# Mutating a nanobody against an HPr domain-containing protein

The surface that this nanobody covered lay mostly along the last helix of its target, an HPr domain-containing protein, and on the tail that followed it. It mixed charged side chains with small and aromatic ones.

Target sequence: MTETCVCRETVSNEAGLHARPCHALVSAALEFESGLRVSHGGREVNGKSILELMTLGVVCGGELEFRAEGPDAEALIARVSELVSSGFGEGF

Starting nanobody: QLQLVESGGGLVQAGGSLRLSCTASGSIKRMGWFRQGPGKEREFVAYIHWAYGWTYYADSVKGRFTISRDNAKNTLYLQMNSLKSEDTAVYYCAAKPLDPDAESVWGKGTRVTVSS

Predicted starting complex, target first:
Amino acid sequence: MTETCVCRETVSNEAGLHARPCHALVSAALEFESGLRVSHGGREVNGKSILELMTLGVVCGGELEFRAEGPDAEALIARVSELVSSGFGEGF
Amino acid sequence: QLQLVESGGGLVQAGGSLRLSCTASGSIKRMGWFRQGPGKEREFVAYIHWAYGWTYYADSVKGRFTISRDNAKNTLYLQMNSLKSEDTAVYYCAAKPLDPDAESVWGKGTRVTVSS
């Protein structure tokens, strides 16, 4: 049975969602079977594409919505949520 | 309040290995290691999510350092292999308590010196 899971997170990194955080998100998402969509400012992109994620232009304080769909969607959402909420180590 | 006790630092030759330990006295959401080299700002090294075991590493240590935990001992480890002179630093254990209102806690640090 395919599950759809959604969560929202605020980016706390001073430089925003720049290349390093985007790479971390994509690398993590690729370990899961479920698809991942990432939304910001009315735009939705593929969460498994670093180039698409970089187009969102998310600054510090910006909100992200993650939507995962697939057999491991809940775990994928938990993983990406943890990465953002930890500030990718920066906000520990 | 959550308390942290670090150990395992020392002097080691380049290319060598060292294992750091940090024992916590409470319930943990995530734990990690940071380091501060001479004249440098403190930088992130690695963290582990306590319940799920998910890890995240700084690029500079990926492939050389391994973070792990032992739930029964409430202890965090950092296995450092292929050490380089630039790894010389005071290494700090840090923990985010499970209680969302509690502030993150930092250890006093343990010194690692890598000689050539």

All structures and effects on binding described here came from computation, and none was measured. Residues are numbered sequentially along each chain, without an antibody numbering scheme. Each trial was built on and compared with the current lead, the best design up to that point.

Trial 1. Y47->R replaced a binder tyrosine that lay against target E82, S86 and F92 and hydrogen-bonded to S86. The variant was predicted to bind worse than the starting design. It could not be placed reliably on the target, so its new contacts were unknown. Arginine could in principle pair with E82, but it may have been a poor substitute for a flat ring.

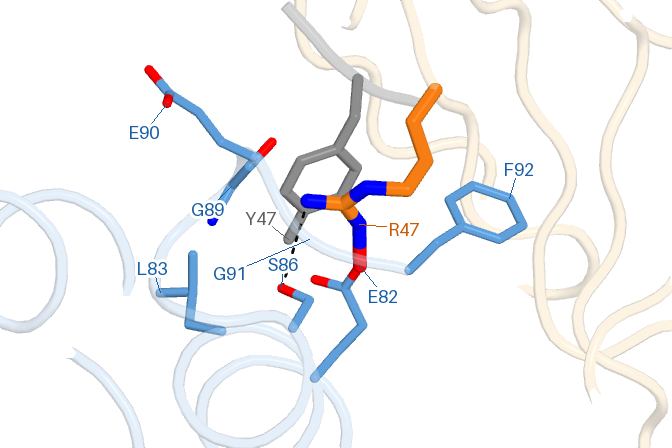
Y47->R near target E82, S86 and F92, with the old side chain gray, the new one orange and target residues blue. Only one of the repeated predictions is pictured each time, with dashes for its possible hydrogen bonds; a bond that most other predictions lack is treated as absent in the text.

Trial 2. Y47->N put a small amide in place of the same ring beside target E82, S86 and F92. The result was a predicted loss. No dependable pose emerged, but two unfavorable polar replacements suggested that hydrogen-bonding ability could not make up for tyrosine's broad surface.

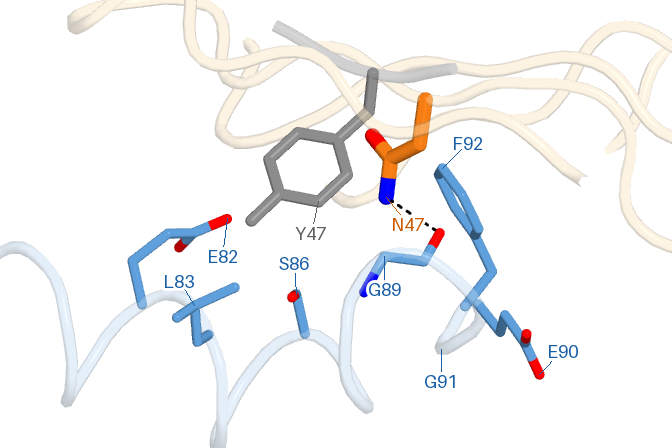
Y47->N beside target E82, S86 and F92.

Trial 3. W54->D exchanged a binder tryptophan that rested on A78, R79 and E82 of the target helix. This design was expected to be a weaker binder. Its position was uncertain. Aspartate probably gave up too much nonpolar surface, and any attraction to R79 may have been offset by repulsion from E82.

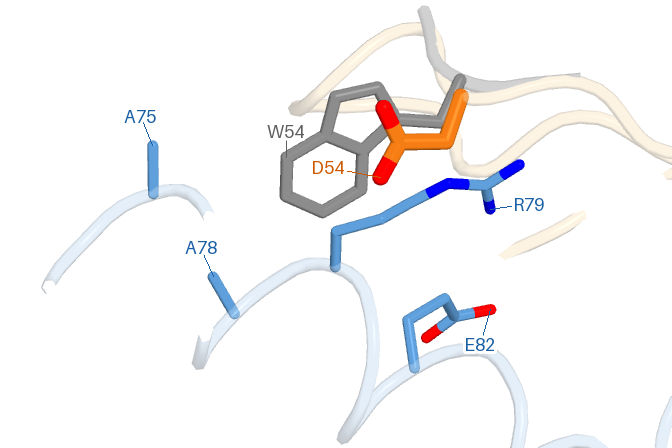
W54->D, overlaid on the earlier pose, with target A78, R79 and E82.

Trial 4. Y56->W enlarged the binder residue that met a hydrophobic patch formed by target A24, L83 and F88. Predicted binding fell. The modelled complex was too uncertain to show why, though the double ring may have been too bulky for the space.

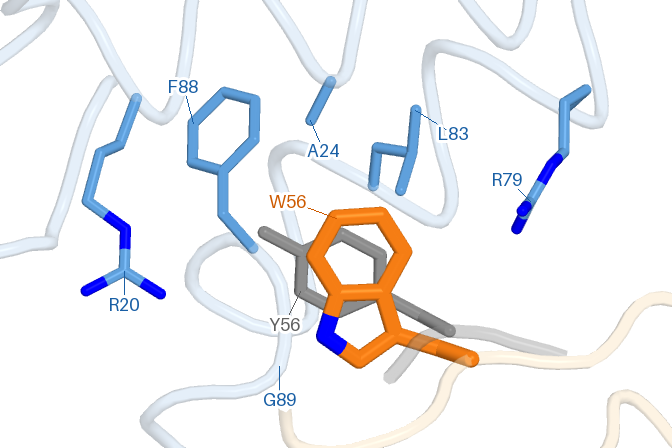
Y56->W next to target A24, L83 and F88.

Trial 5. R30->W replaced a binder arginine that formed a salt bridge with target E82 and touched S86 and F92. The mutation brought a predicted loss, with no trustworthy placement. Tryptophan offered a large surface but no positive charge, so losing the pairing with E82 was a plausible cause.

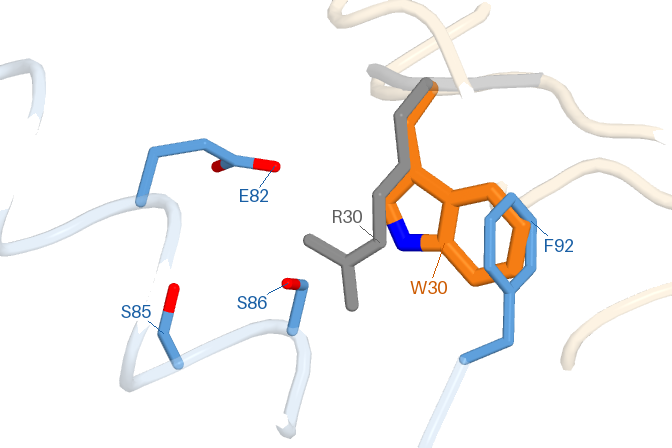
R30->W, overlaid on the earlier pose, with target E82, S86 and F92.

Trial 6. W54->Y swapped the binder tryptophan over target A78, R79 and E82 for another aromatic residue. The variant was predicted to bind worse. Its contacts could not be assigned, but tyrosine's hydroxyl may have been poorly accommodated against the nonpolar parts of the helix.

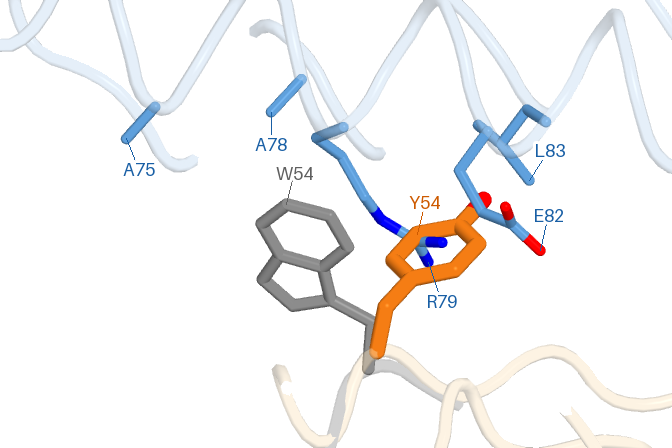
W54->Y, overlaid on the earlier pose, with target A75, A78, R79 and E82.

Trial 7. H49->N and Y52->L were made together. Binder H49 had leaned on target E82, while Y52 had no consistent partner. Predicted binding was essentially unchanged, and the pair was not kept. N49 added a hydrogen bond to E82, as did binder Y47, and L52 made no lasting contact. Extra hydrogen bonds thus did not guarantee a predicted gain.

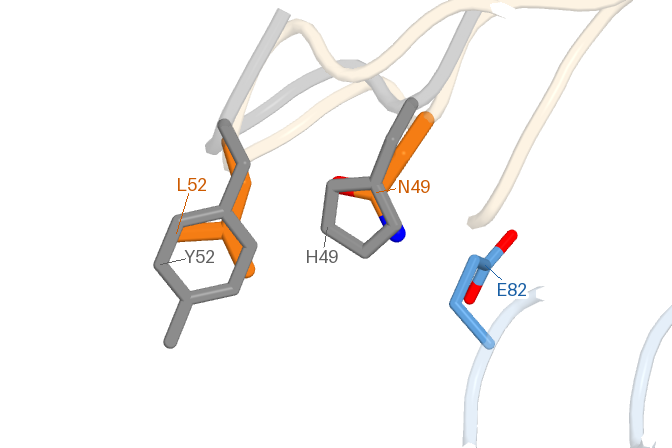
H49->N and Y52->L, shown with target E82.

Trial 8. R30->I put a branched hydrophobic residue where the binder arginine had paired with target E82 and met S86 and F92. A weaker binder was expected. No clear pose was obtained, but isoleucine presumably lacked both the reach and the charge that suited this site.

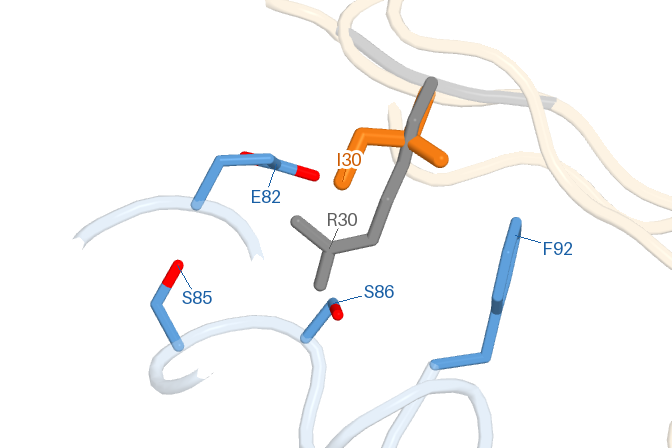
R30->I, overlaid on the earlier pose, with target E82, S86 and F92.

Trial 9. R30->S and H49->D altered two binder neighbors of target E82, the first salt-bridged to it and the second resting against it. Together they gave a predicted loss and an unresolved interface. Removing a positive charge and adding a negative one beside a glutamate was likely unfavorable, though this trial could not separate the two effects.

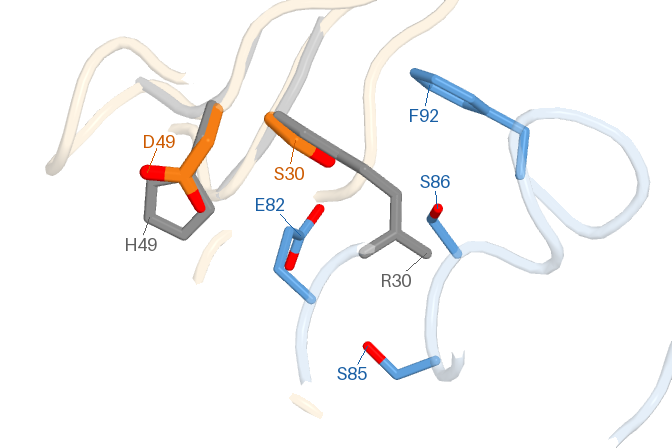
R30->S and H49->D, overlaid on the earlier pose, with target E82, S86 and F92.

Trial 10. R30->S alone shortened the binder side chain that spanned target E82, S86 and F92. It was predicted to bind worse, leaving the starting design as the current lead. The placement was again unreliable, but removing the arginine was evidently enough for a predicted loss without any change at position 49.

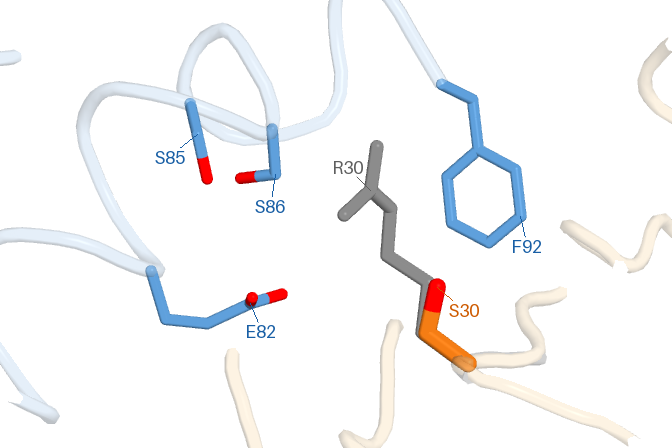
R30->S, overlaid on the earlier pose, with target E82, S86 and F92.

Trial 11. H49->N alone replaced the binder histidine lying against target E82. This was a predicted gain, and the variant became the current lead. N49 kept the contact and added a hydrogen bond, probably because its amide was a well-placed donor for the carboxylate. Binder Y47 left target S86 and hydrogen-bonded to R79, while binder W54 lost touch with E82. By comparison, Y52->L seemed to have cancelled the benefit in trial 7, for reasons the contacts did not explain.

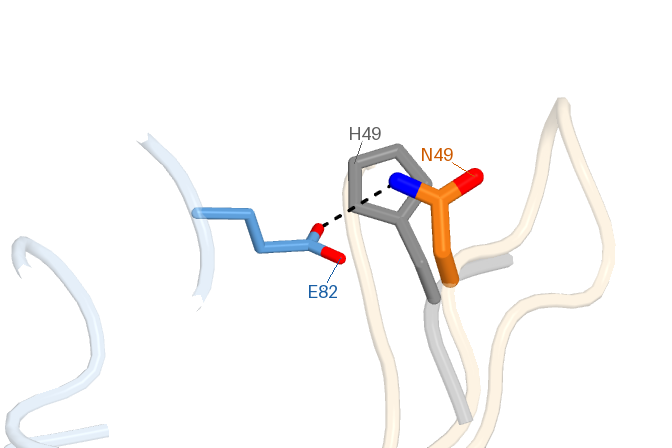
H49->N beside target E82.

Trial 12. R30->G and Y47->F removed a whole side chain and a hydroxyl, respectively. In the current lead, R30 touched target E82, S86 and F92, while Y47 hydrogen-bonded to target R79 and lay against E82, G89 and F92. The variant was expected to be a far weaker binder. It had no credible pose. Both mutations may have stripped away useful polar interactions, and glycine may have loosened the backbone, but neither could be blamed alone.

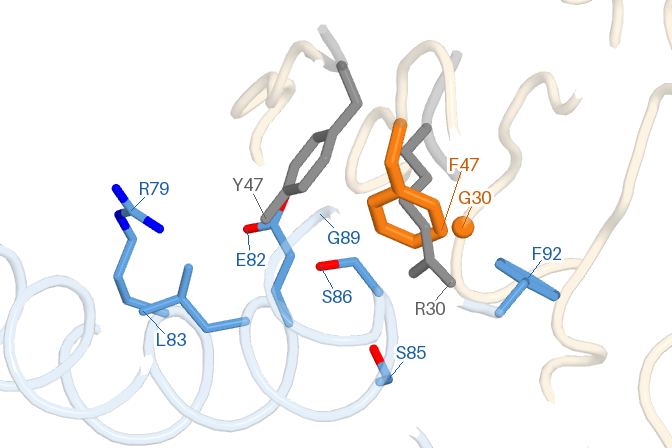
R30->G and Y47->F with target R79, E82, S86 and F92.

Trial 13. Y56->L placed a smaller, aliphatic residue where the binder tyrosine met target A24, L83 and F88. The design was predicted to bind better and became the current lead, carrying N49 and L56. Leucine still touched L83 and F88 but no longer reached A24. Given the predicted loss with tryptophan, this patch seemed to prefer a compact hydrophobic side chain.

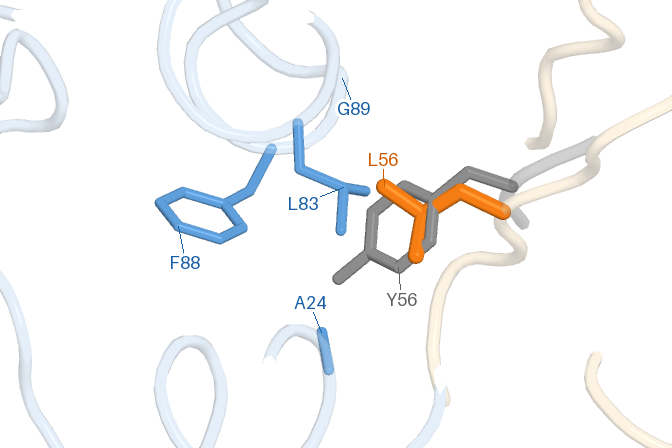
Y56->L next to target A24, L83 and F88.

Trial 14. W54->F and A94->I changed separate parts of the interface. Binder W54 by then covered target F32, A75, A78 and R79, and binder A94 touched target F92. The pair produced a predicted gain, and both mutations joined the current lead. F54 and I94 kept the same partners. Elsewhere, binder F34 reached target E90, binder Y52 settled against target A75 and A78, and binder Y47 lost its hydrogen bond to R79. A smaller ring without a hydroxyl may have fitted the helix better, and isoleucine may have filled space beside F92, but neither mutation was tested alone.

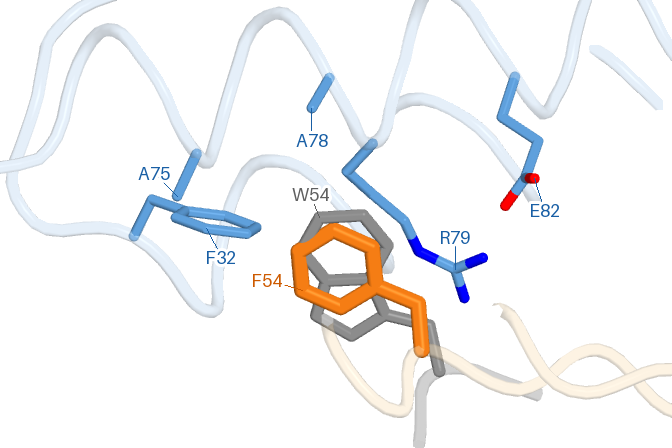
W54->F with target F32, A75, A78 and R79.

Trial 15. I94->H and A95->I altered adjacent binder residues, of which the first rested on target F92 and the second only grazed it. The predicted loss was large, and the new contacts could not be established. Histidine may have been too polar for this spot, or the larger residue at 95 may have disturbed the nanobody's own packing.

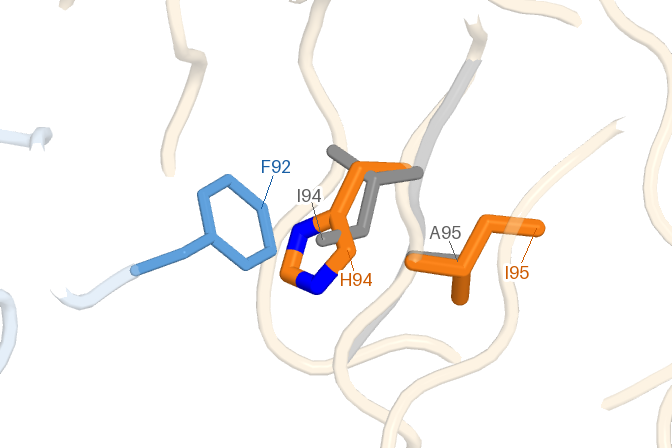
I94->H and A95->I, overlaid on the earlier pose, with target F92.

Trial 16. R30->Y replaced a binder arginine that lay along target E82, S86 and F92, with a salt bridge to E82 and a hydrogen bond to the F92 backbone. The variant was predicted to bind far worse. Its pose was doubtful, but as with the other replacements here, the likely cost was losing a long, positively charged side chain that linked the helix and the tail.

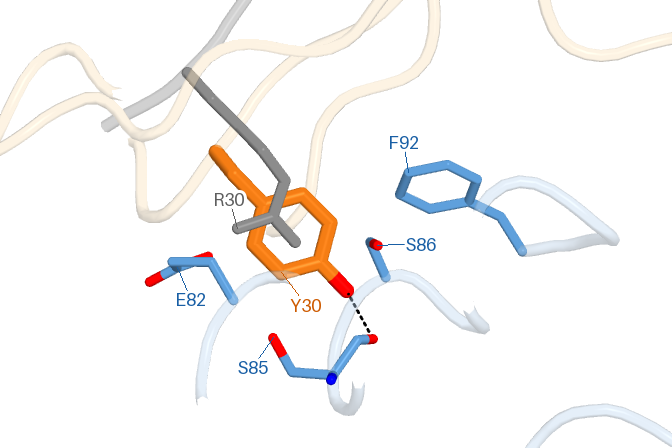
R30->Y near target E82, S86 and F92.

Trial 17. D99->N neutralized a binder aspartate that had no stable contact with the target. Predicted binding stayed about the same, and the current lead was retained. N99 found no regular partner either, which probably explained why the charge mattered little.

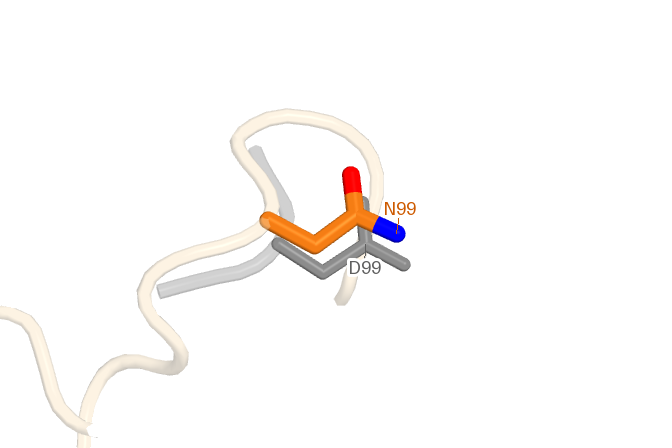
D99->N, with no target residue close enough to be drawn.

The best design overall came from trial 14 and carried H49->N, W54->F, Y56->L and A94->I. It was expected to be a far stronger binder than the starting nanobody, although its interface was modelled with only moderate confidence.

Final nanobody: QLQLVESGGGLVQAGGSLRLSCTASGSIKRMGWFRQGPGKEREFVAYINWAYGFTLYADSVKGRFTISRDNAKNTLYLQMNSLKSEDTAVYYCIAKPLDPDAESVWGKGTRVTVSS

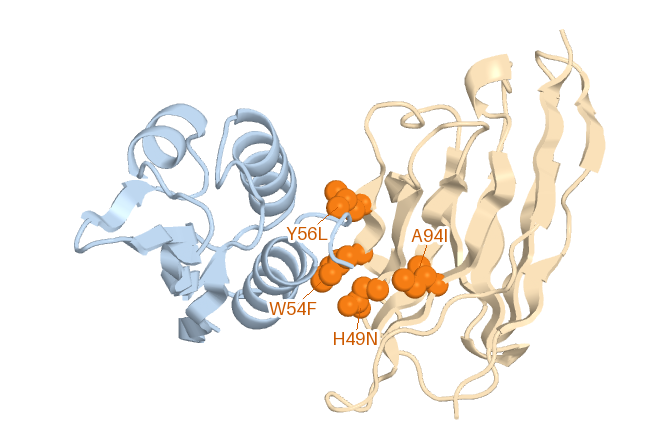
The final complex, with the target pale blue, the binder pale orange and the side chains that differ from the start as orange spheres.

For this target, the predictions favored polar partners for E82, flanked by well-fitted hydrophobic residues. On the binder, that meant arginine at 30 for the salt bridge, asparagine at 49 as a hydrogen-bond donor, and tyrosine at 47 to span the helix and tail. Leucine at 56 suited target L83 and F88. Phenylalanine at 54, over the helix, and isoleucine at 94, beside target F92, were favored as a pair. Binder F34, F44 and K96 also lined the tail, while binder T55 made a backbone hydrogen bond to target R79 and binder D59 a salt bridge to target R20, though none of these was varied. The predictions argued against replacing binder R30, and against arginine or asparagine at 47, aspartate or tyrosine at 54, tryptophan at 56, and histidine at 94 combined with isoleucine at 95.